Researcher: An isoleucine stands out on our target, an anti-sigma factor antagonist from Actinomycetes, because both ends of the 80-residue starting minibinder converge on it.

The target is: MIEALGQEHDGRASGMTLHEEPERSRVVVYGEIDLAVRQEAGPLCQALAQRALPVVIDATDVEFVDSAGMSVLVRIARDAEAGGYSVVLQHAPWMLKELLTITGVDQLLPFAEGESTPQHPTSPPADAAGD

The starting binder is: PLLGRPFSPREIRNYKRFLKQFEGNSEELIYELGLPPFELPPDMVEEIKNLEKGGDGDEEPVVRVLRKLQAAFEAARRAQ

The predicted pose of the binder on its target:
Amino acid sequence: MIEALGQEHDGRASGMTLHEEPERSRVVVYGEIDLAVRQEAGPLCQALAQRALPVVIDATDVEFVDSAGMSVLVRIARDAEAGGYSVVLQHAPWMLKELLTITGVDQLLPFAEGESTPQHPTSPPADAAGD
Amino acid sequence: PLLGRPFSPREIRNYKRFLKQFEGNSEELIYELGLPPFELPPDMVEEIKNLEKGGDGDEEPVVRVLRKLQAAFEAARRAQ
Repeated sequence: MIEALGQEHDGRASGMTLHEEPERSRVVVYGEIDLAVRQEAGPLCQALAQRALPVVIDATDVEFVDSAGMSVLVRIARDAEAGGYSVVLQHAPWMLKELLTITGVDQLLPFAEGESTPQHPTSPPADAAGD
Repeated sequence: PLLGRPFSPREIRNYKRFLKQFEGNSEELIYELGLPPFELPPDMVEEIKNLEKGGDGDEEPVVRVLRKLQAAFEAARRAQ
């Protein structure tokens, strides 16, 4: 069987694509996720909300994310909460997981079950509840 | 290192790229991340500006600023 010549991402170095599956929406993100990607995200976010199916964000090929890129992830997570459908982040590189944990965005956008997650080294002890 | 292992030089560069966004007006960026907006302390902003002077092999200043940023985000969430 001939191996594919690498992951094909519509010929762009960075971006987001929606794959409409019968029972879920799969969003593939890749490259450097930044303001340019955010400017393209509107129609994709609208399609996710119209489908109102569980969302998987596949981040296997993400190389970098800045705050504009994270804001797209936040929007997808918040739209899902408002629409009553789930969202999960799958295969995020460790650095992306760390940035999401540092900023707390991981509380809006859970990692896929069974994936390793960064610790919260500055979190107060659990017995500090009651604040 | 936040996860208990050293950062590669590329990771250090990328963390510096991420942190540089907070050199200016950070409140809008923080709001877009889904947090209540707050101002970073001026001394932390200066630490971020000074990260450009360090080499890509010195992770300690980067880790220190990341920990301070994480603590600031956590404090903002608790104040909600």

Modeller: That is target Ile102, on a helix with Met95, Glu98, Leu99 and Thr103. Every structure and effect here comes from a computed prediction of the interface, not from measurement.

Researcher: Binder Tyr15 rests on target Met95 and Leu99 and hydrogen-bonds to Glu98. Would Y15Q be worth keeping?

Modeller: No, predicted binding declines. Glutamine keeps the hydrogen bond but leaves both hydrophobic partners, suggesting that the ring's packing matters.

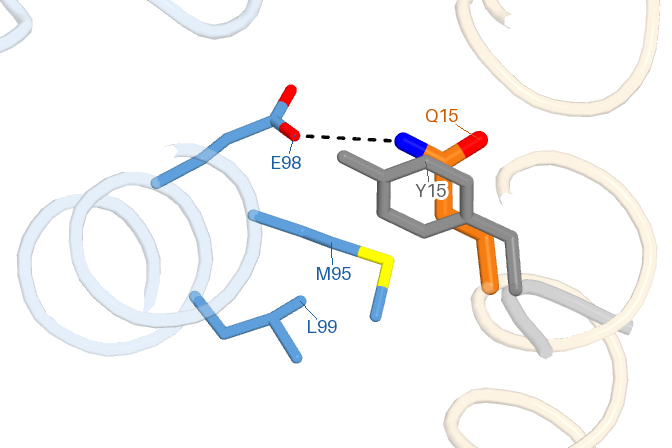
Y15Q, with the old side chain gray, the new one orange, and target Met95, Glu98 and Leu99 blue. The close-ups each come from a single predicted structure, whose polar contacts are dashed; the text goes by what most predictions agree on, which may be fewer bonds.

Researcher: Binder Phe7 grazes target Glu98, Phe18 lies against target Asp66, Met70 and Leu99, and Arg77 hydrogen-bonds to the target backbone at Thr103 and Gly104. Do F7H, F18P and R77K together gain affinity?

Modeller: No, predicted affinity falls sharply, and no reliable pose emerges. Proline may disrupt the first helix, though the mutant doesn't isolate it.

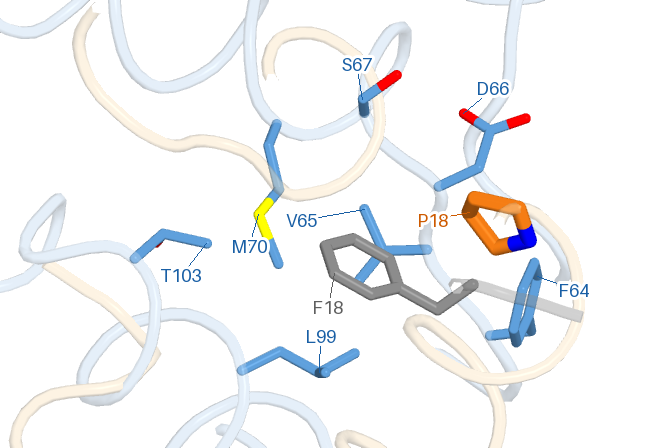
F18P overlaid on the parent pose, near target Asp66, Met70 and Leu99.

Researcher: Binder Leu33, in the second helix, touches target Met70 and Thr103. Does L33H, with F7N and Y15N at the positions just described, cost us anything?

Modeller: Yes, much of the predicted binding. The binder shifts, His33 moves to target Val105 and Leu108, Asn15 keeps only target Met95, and Asn7 has no steady partner. Lost hydrophobic coverage is a plausible cause.

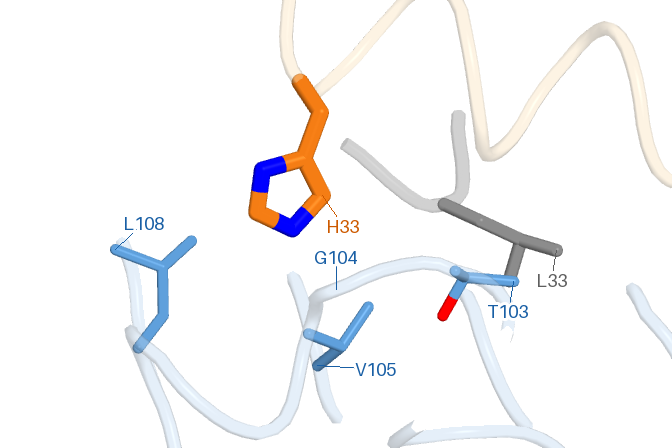
L33H near target Val105 and Leu108, with the parent overlaid on the new pose.

Researcher: Binder Phe73, in the fourth helix, leans on target Thr103. How would you classify F73R?

Modeller: Strongly affinity-reducing, by prediction. Arginine bonds to the backbone of target Ile102, but binder Arg77 loses its bond to target Thr103. A long, charged side chain may disturb its neighbour.

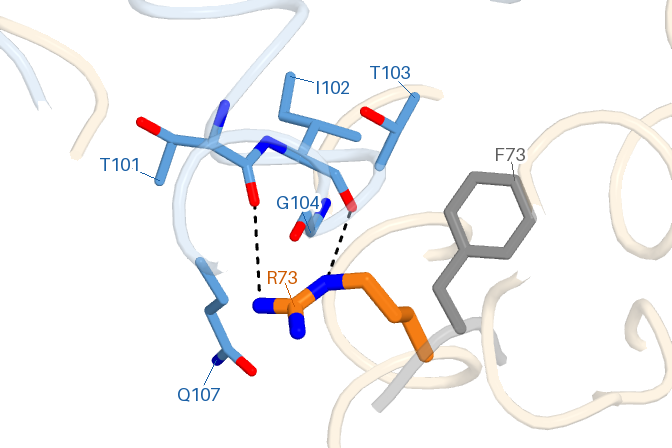
F73R beside target Ile102, Thr103 and Gly104.

Researcher: Binder Leu35, in a loop, only brushes target Thr103. Is L35R worth adopting?

Modeller: No, modelled binding drops steeply, leaving no dependable pose. So light a contact doesn't explain the loss.

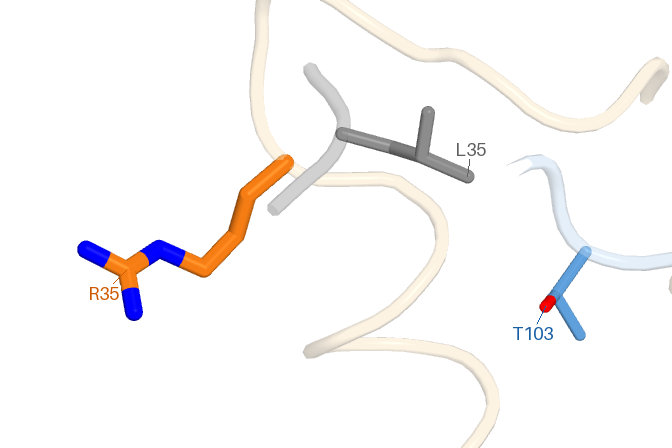
L35R overlaid on the parent pose, near target Thr103.

Researcher: Y15F, F73L and R77Y revisit the binder's contacts around target Glu98 and Thr103. Is that a gain-of-affinity combination?

Modeller: No, it reduces predicted affinity. Phe15 keeps its packing without the hydrogen bond, Leu73 still meets target Thr103, and Tyr77 bonds to that residue's backbone but not Gly104's. The missing bonds may contribute.

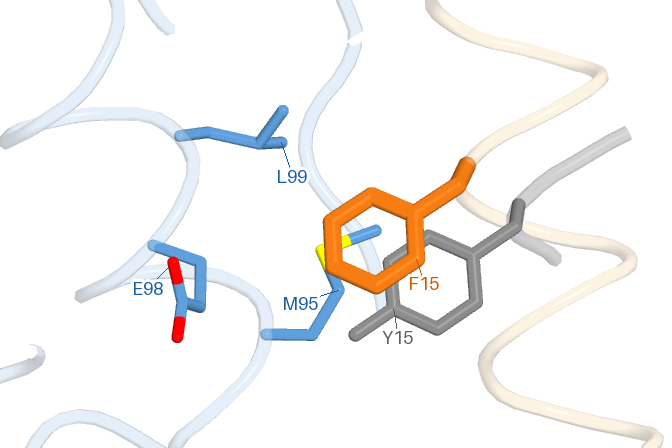
Y15F beside target Met95, Glu98 and Leu99.

Researcher: Binder Gly34 hydrogen-bonds through its backbone to target Arg78. Does G34S cost any binding?

Modeller: Yes, the predicted loss is large, and the binder's placement becomes uncertain. This loop may need a backbone shape that glycine adopts most easily.

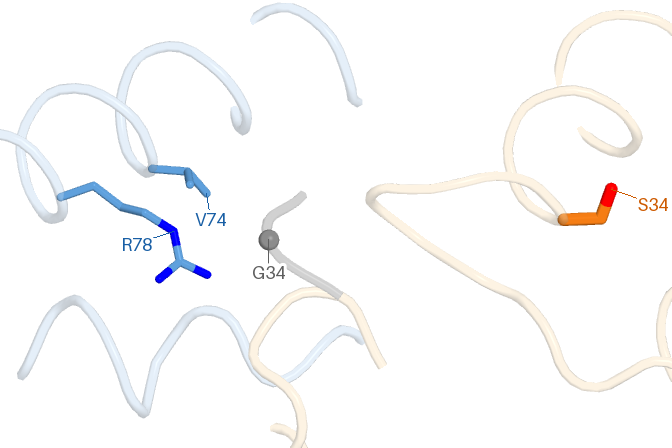
G34S overlaid on the parent pose, near target Val74 and Arg78.

Researcher: Binder Leu66, in the fourth helix, sits against target Ile102. Is L66M enhancing, reducing or neutral?

Modeller: Affinity-reducing, in the prediction. Methionine touches the same residue, so the contacts offer no explanation.

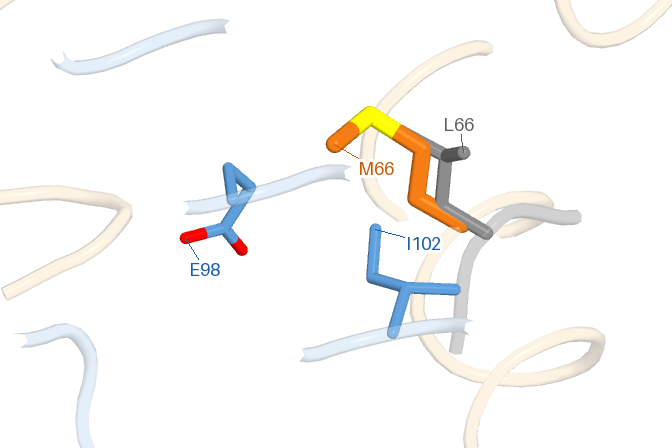
L66M near target Glu98 and Ile102.

Researcher: Binder Gln21, in the first helix, touches target Asp66 and hydrogen-bonds to Ser67. Would Q21G be worth keeping?

Modeller: Yes, predicted binding improves, and this becomes the parent sequence. Glycine has no steady contact, but binder Asn25 now bonds to target Asp66, and binder Glu28 reaches target Arg38 and Ser71. Removing the side chain may let neighbours settle better, despite losses that include a salt bridge to Arg38.

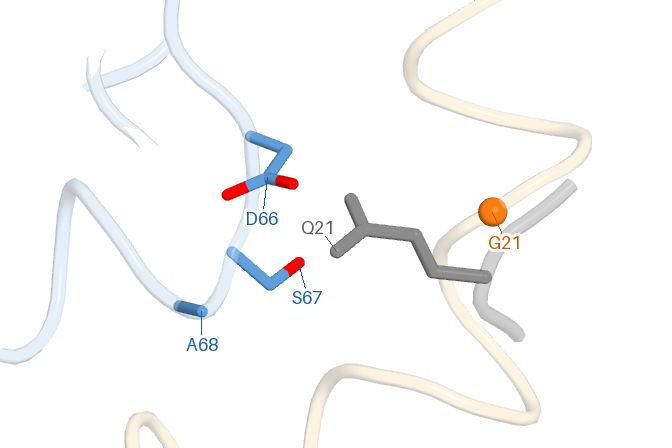
Q21G beside target Asp66, Ser67 and Ala68.

Researcher: In this parent, Leu3 touches target Glu98, while Asn25 and Arg77 bond to target Asp66 and Thr103, respectively. Do L3Q, N25W and R77N raise affinity?

Modeller: No, computed affinity is far lower. The pose shifts and none of the new residues holds a contact, so the blame may be shared.

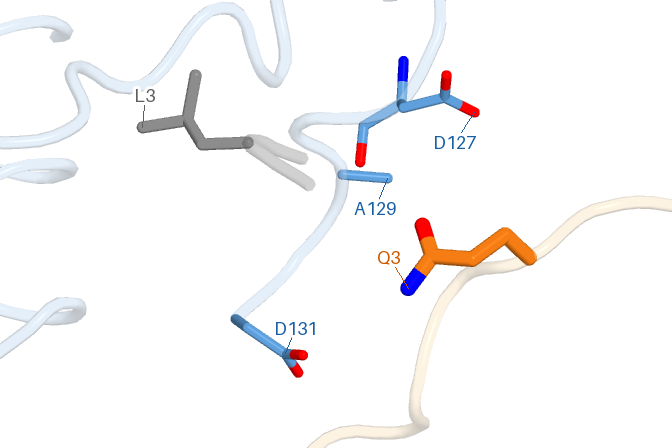
L3Q with target Asp127, Ala129 and Asp131, the parent overlaid on the new pose.

Researcher: Binder Phe7 now lacks a steady partner, binder Glu32 touches target Val74 and bonds through its backbone to Arg78, and binder Leu69 meets target Ile102. Do F7Y, E32T and L69F cost us anything?

Modeller: Yes, predicted binding is weaker. Tyr7 bonds to target Glu98 and Phe69 adds target Thr103, but the bonds to target Arg78 and Asp66 go, perhaps outweighing those gains.

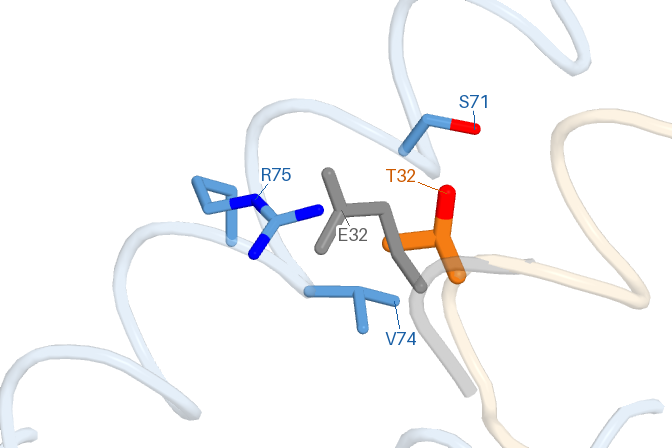
E32T near target Ser71, Val74 and Arg75.

Researcher: Binder Leu3 meets target Glu98 from the opening loop. How does L3R classify?

Modeller: Neutral, by prediction. Arginine forms a salt bridge with Glu98 and touches target Trp94, but contacts lost elsewhere may offset that. The parent sequence stays.

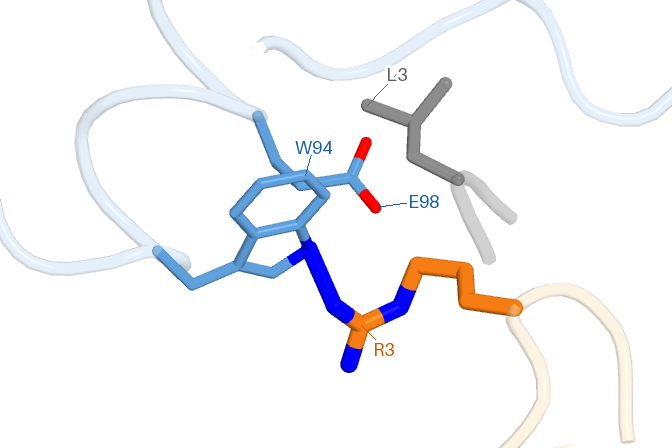
L3R near target Trp94 and Glu98, with the parent overlaid on the new pose.

Researcher: Is L69I worth adopting, where the binder's fourth helix touches target Ile102?

Modeller: Not especially; expected binding barely changes, so leucine stays. Isoleucine keeps the contact, and either shape seems to serve.

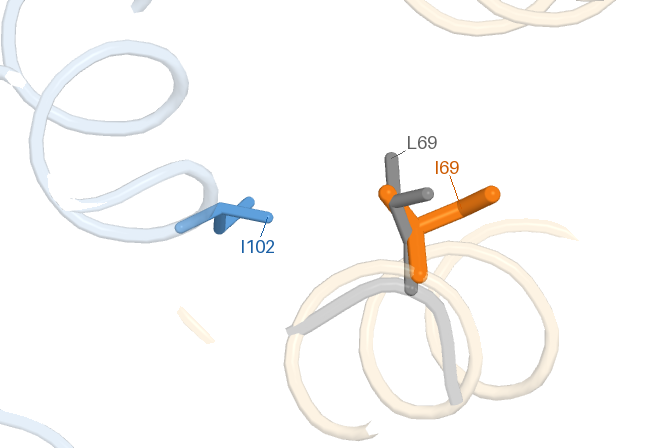
L69I beside target Ile102.

Researcher: Binder Phe73 still rests on target Thr103. Is F73Y a gain-of-affinity replacement?

Modeller: No, it greatly reduces predicted affinity. Tyrosine also reaches target Gly104, but the pose shifts and binder Asn25 and Glu28 lose contacts. As with arginine, a longer, polar-tipped side chain seems to fit poorly here.

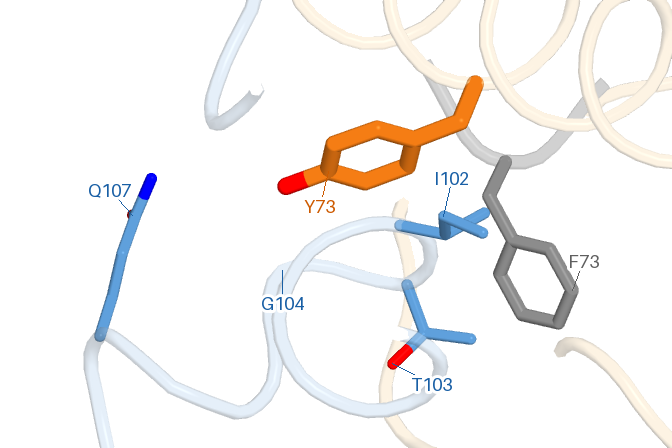
F73Y near target Ile102, Thr103 and Gly104.

Researcher: Binder Gly4 has no steady contact, Phe18 lies on target Phe64, Asp66, Met70 and Leu99, and Glu28, in the second helix, meets target Arg38 and Ser71. Do G4N, F18W and E28P cost any binding?

Modeller: No, they gain predicted binding, and all pass into the parent sequence. In a shifted pose, Trp18 keeps the old partners, adds target Ser67 and Thr103, and bonds to the backbone of Val65. Pro28 retains target Arg38, Asn4 stays free, and binder Leu2 gains a backbone bond with target Pro118. Tryptophan's larger ring and NH donor plausibly suit this hydrophobic patch with a polar rim, but no replacement can be credited alone.

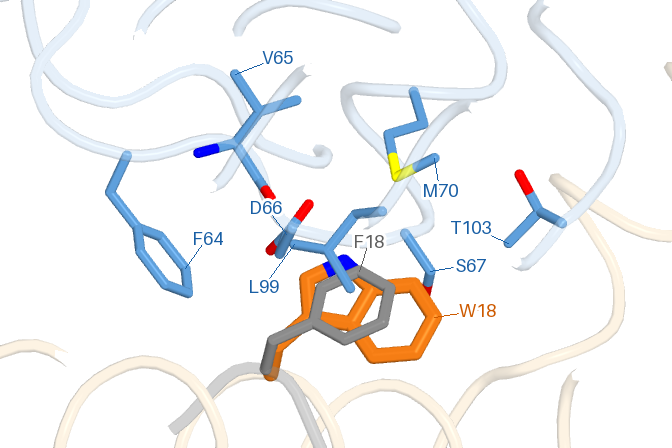
F18W among target Phe64, Val65, Met70, Leu99 and Thr103.

Researcher: Binder Leu2 now touches target Glu98, Thr101 and Pro118, Glu11 skims target Met95 and Ala128, and Arg77 bonds to target Thr103 and touches Gln107. How would you classify L2Y with E11P and R77E?

Modeller: Severely affinity-reducing, as modelled. The binder moves, Tyr2 and Glu77 lose contact, and Pro11 meets target Trp94. Glutamate cannot donate arginine's hydrogen bond, and proline may strain the first helix.

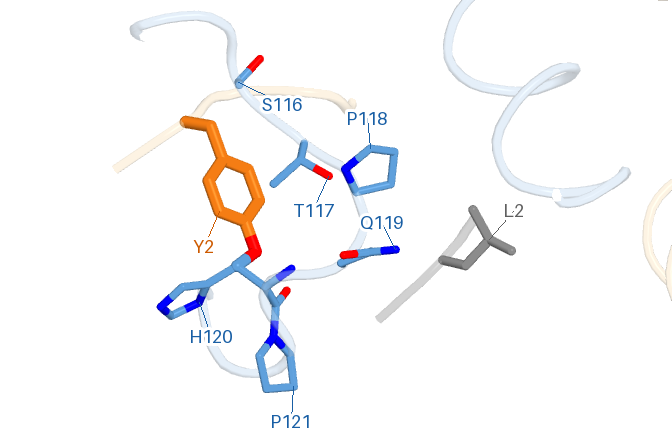
L2Y near target Pro118 and Pro121, with the parent overlaid on the new pose.

Researcher: Binder Leu66 still covers target Ile102. Would L66D be worth keeping?

Modeller: No, predicted binding declines drastically, with no trustworthy pose. A charge probably suits that hydrophobic contact poorly, and methionine's earlier loss suggests shape matters too.

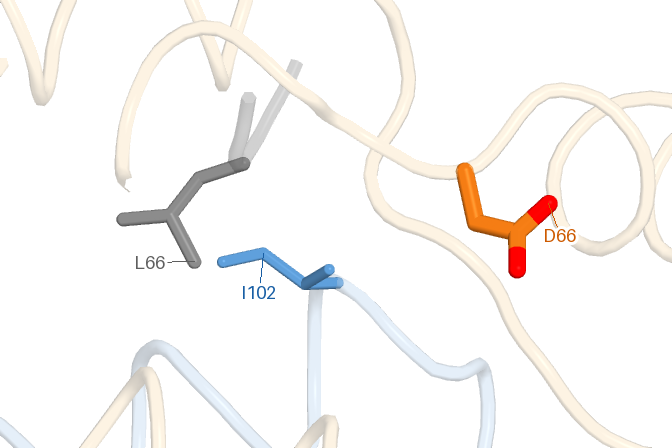
L66D overlaid on the parent pose, beside target Ile102.

Researcher: Which design comes out best?

Modeller: The one carrying G4N, F18W, Q21G and E28P, which is predicted to bind far better than the start, with a confidently modelled interface.

Its sequence is: PLLNRPFSPREIRNYKRWLKGFEGNSEPLIYELGLPPFELPPDMVEEIKNLEKGGDGDEEPVVRVLRKLQAAFEAARRAQ

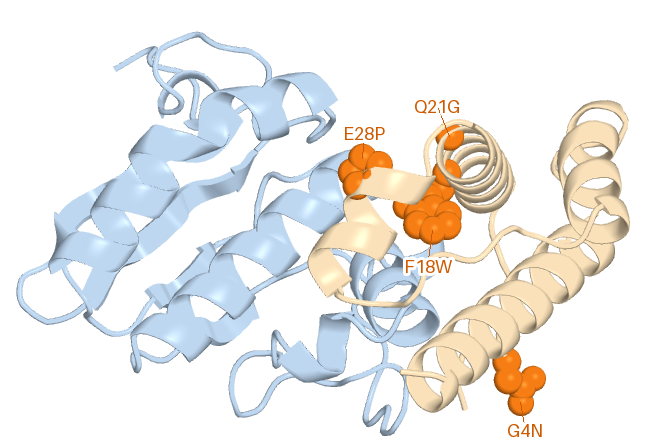
The final complex, target pale blue and binder pale orange, with side chains that differ from the start as orange spheres.

Researcher: What does this target want from a binder?

Modeller: The predictions favor aromatics on the binder's first helix: Trp18 across target Phe64, Met70 and Leu99, and Tyr15 on target Met95 and Leu99, bonding to Glu98. From the fourth helix, they favor Leu66 on target Ile102, Phe73 on target Thr103, and Arg77 donating a hydrogen bond to that threonine's backbone. Between them, binder Leu29 and Leu33 add hydrophobic packing, and binder Glu32 pairs with target Arg38.

They also favor glycine at binder positions 21 and 34. They disfavor small polar residues at binder position 15, arginine at 35, methionine or aspartate at 66, and long, polar-tipped side chains at 73. A new contact alone is no guarantee of better predicted binding, because the rest of the interface can move in response.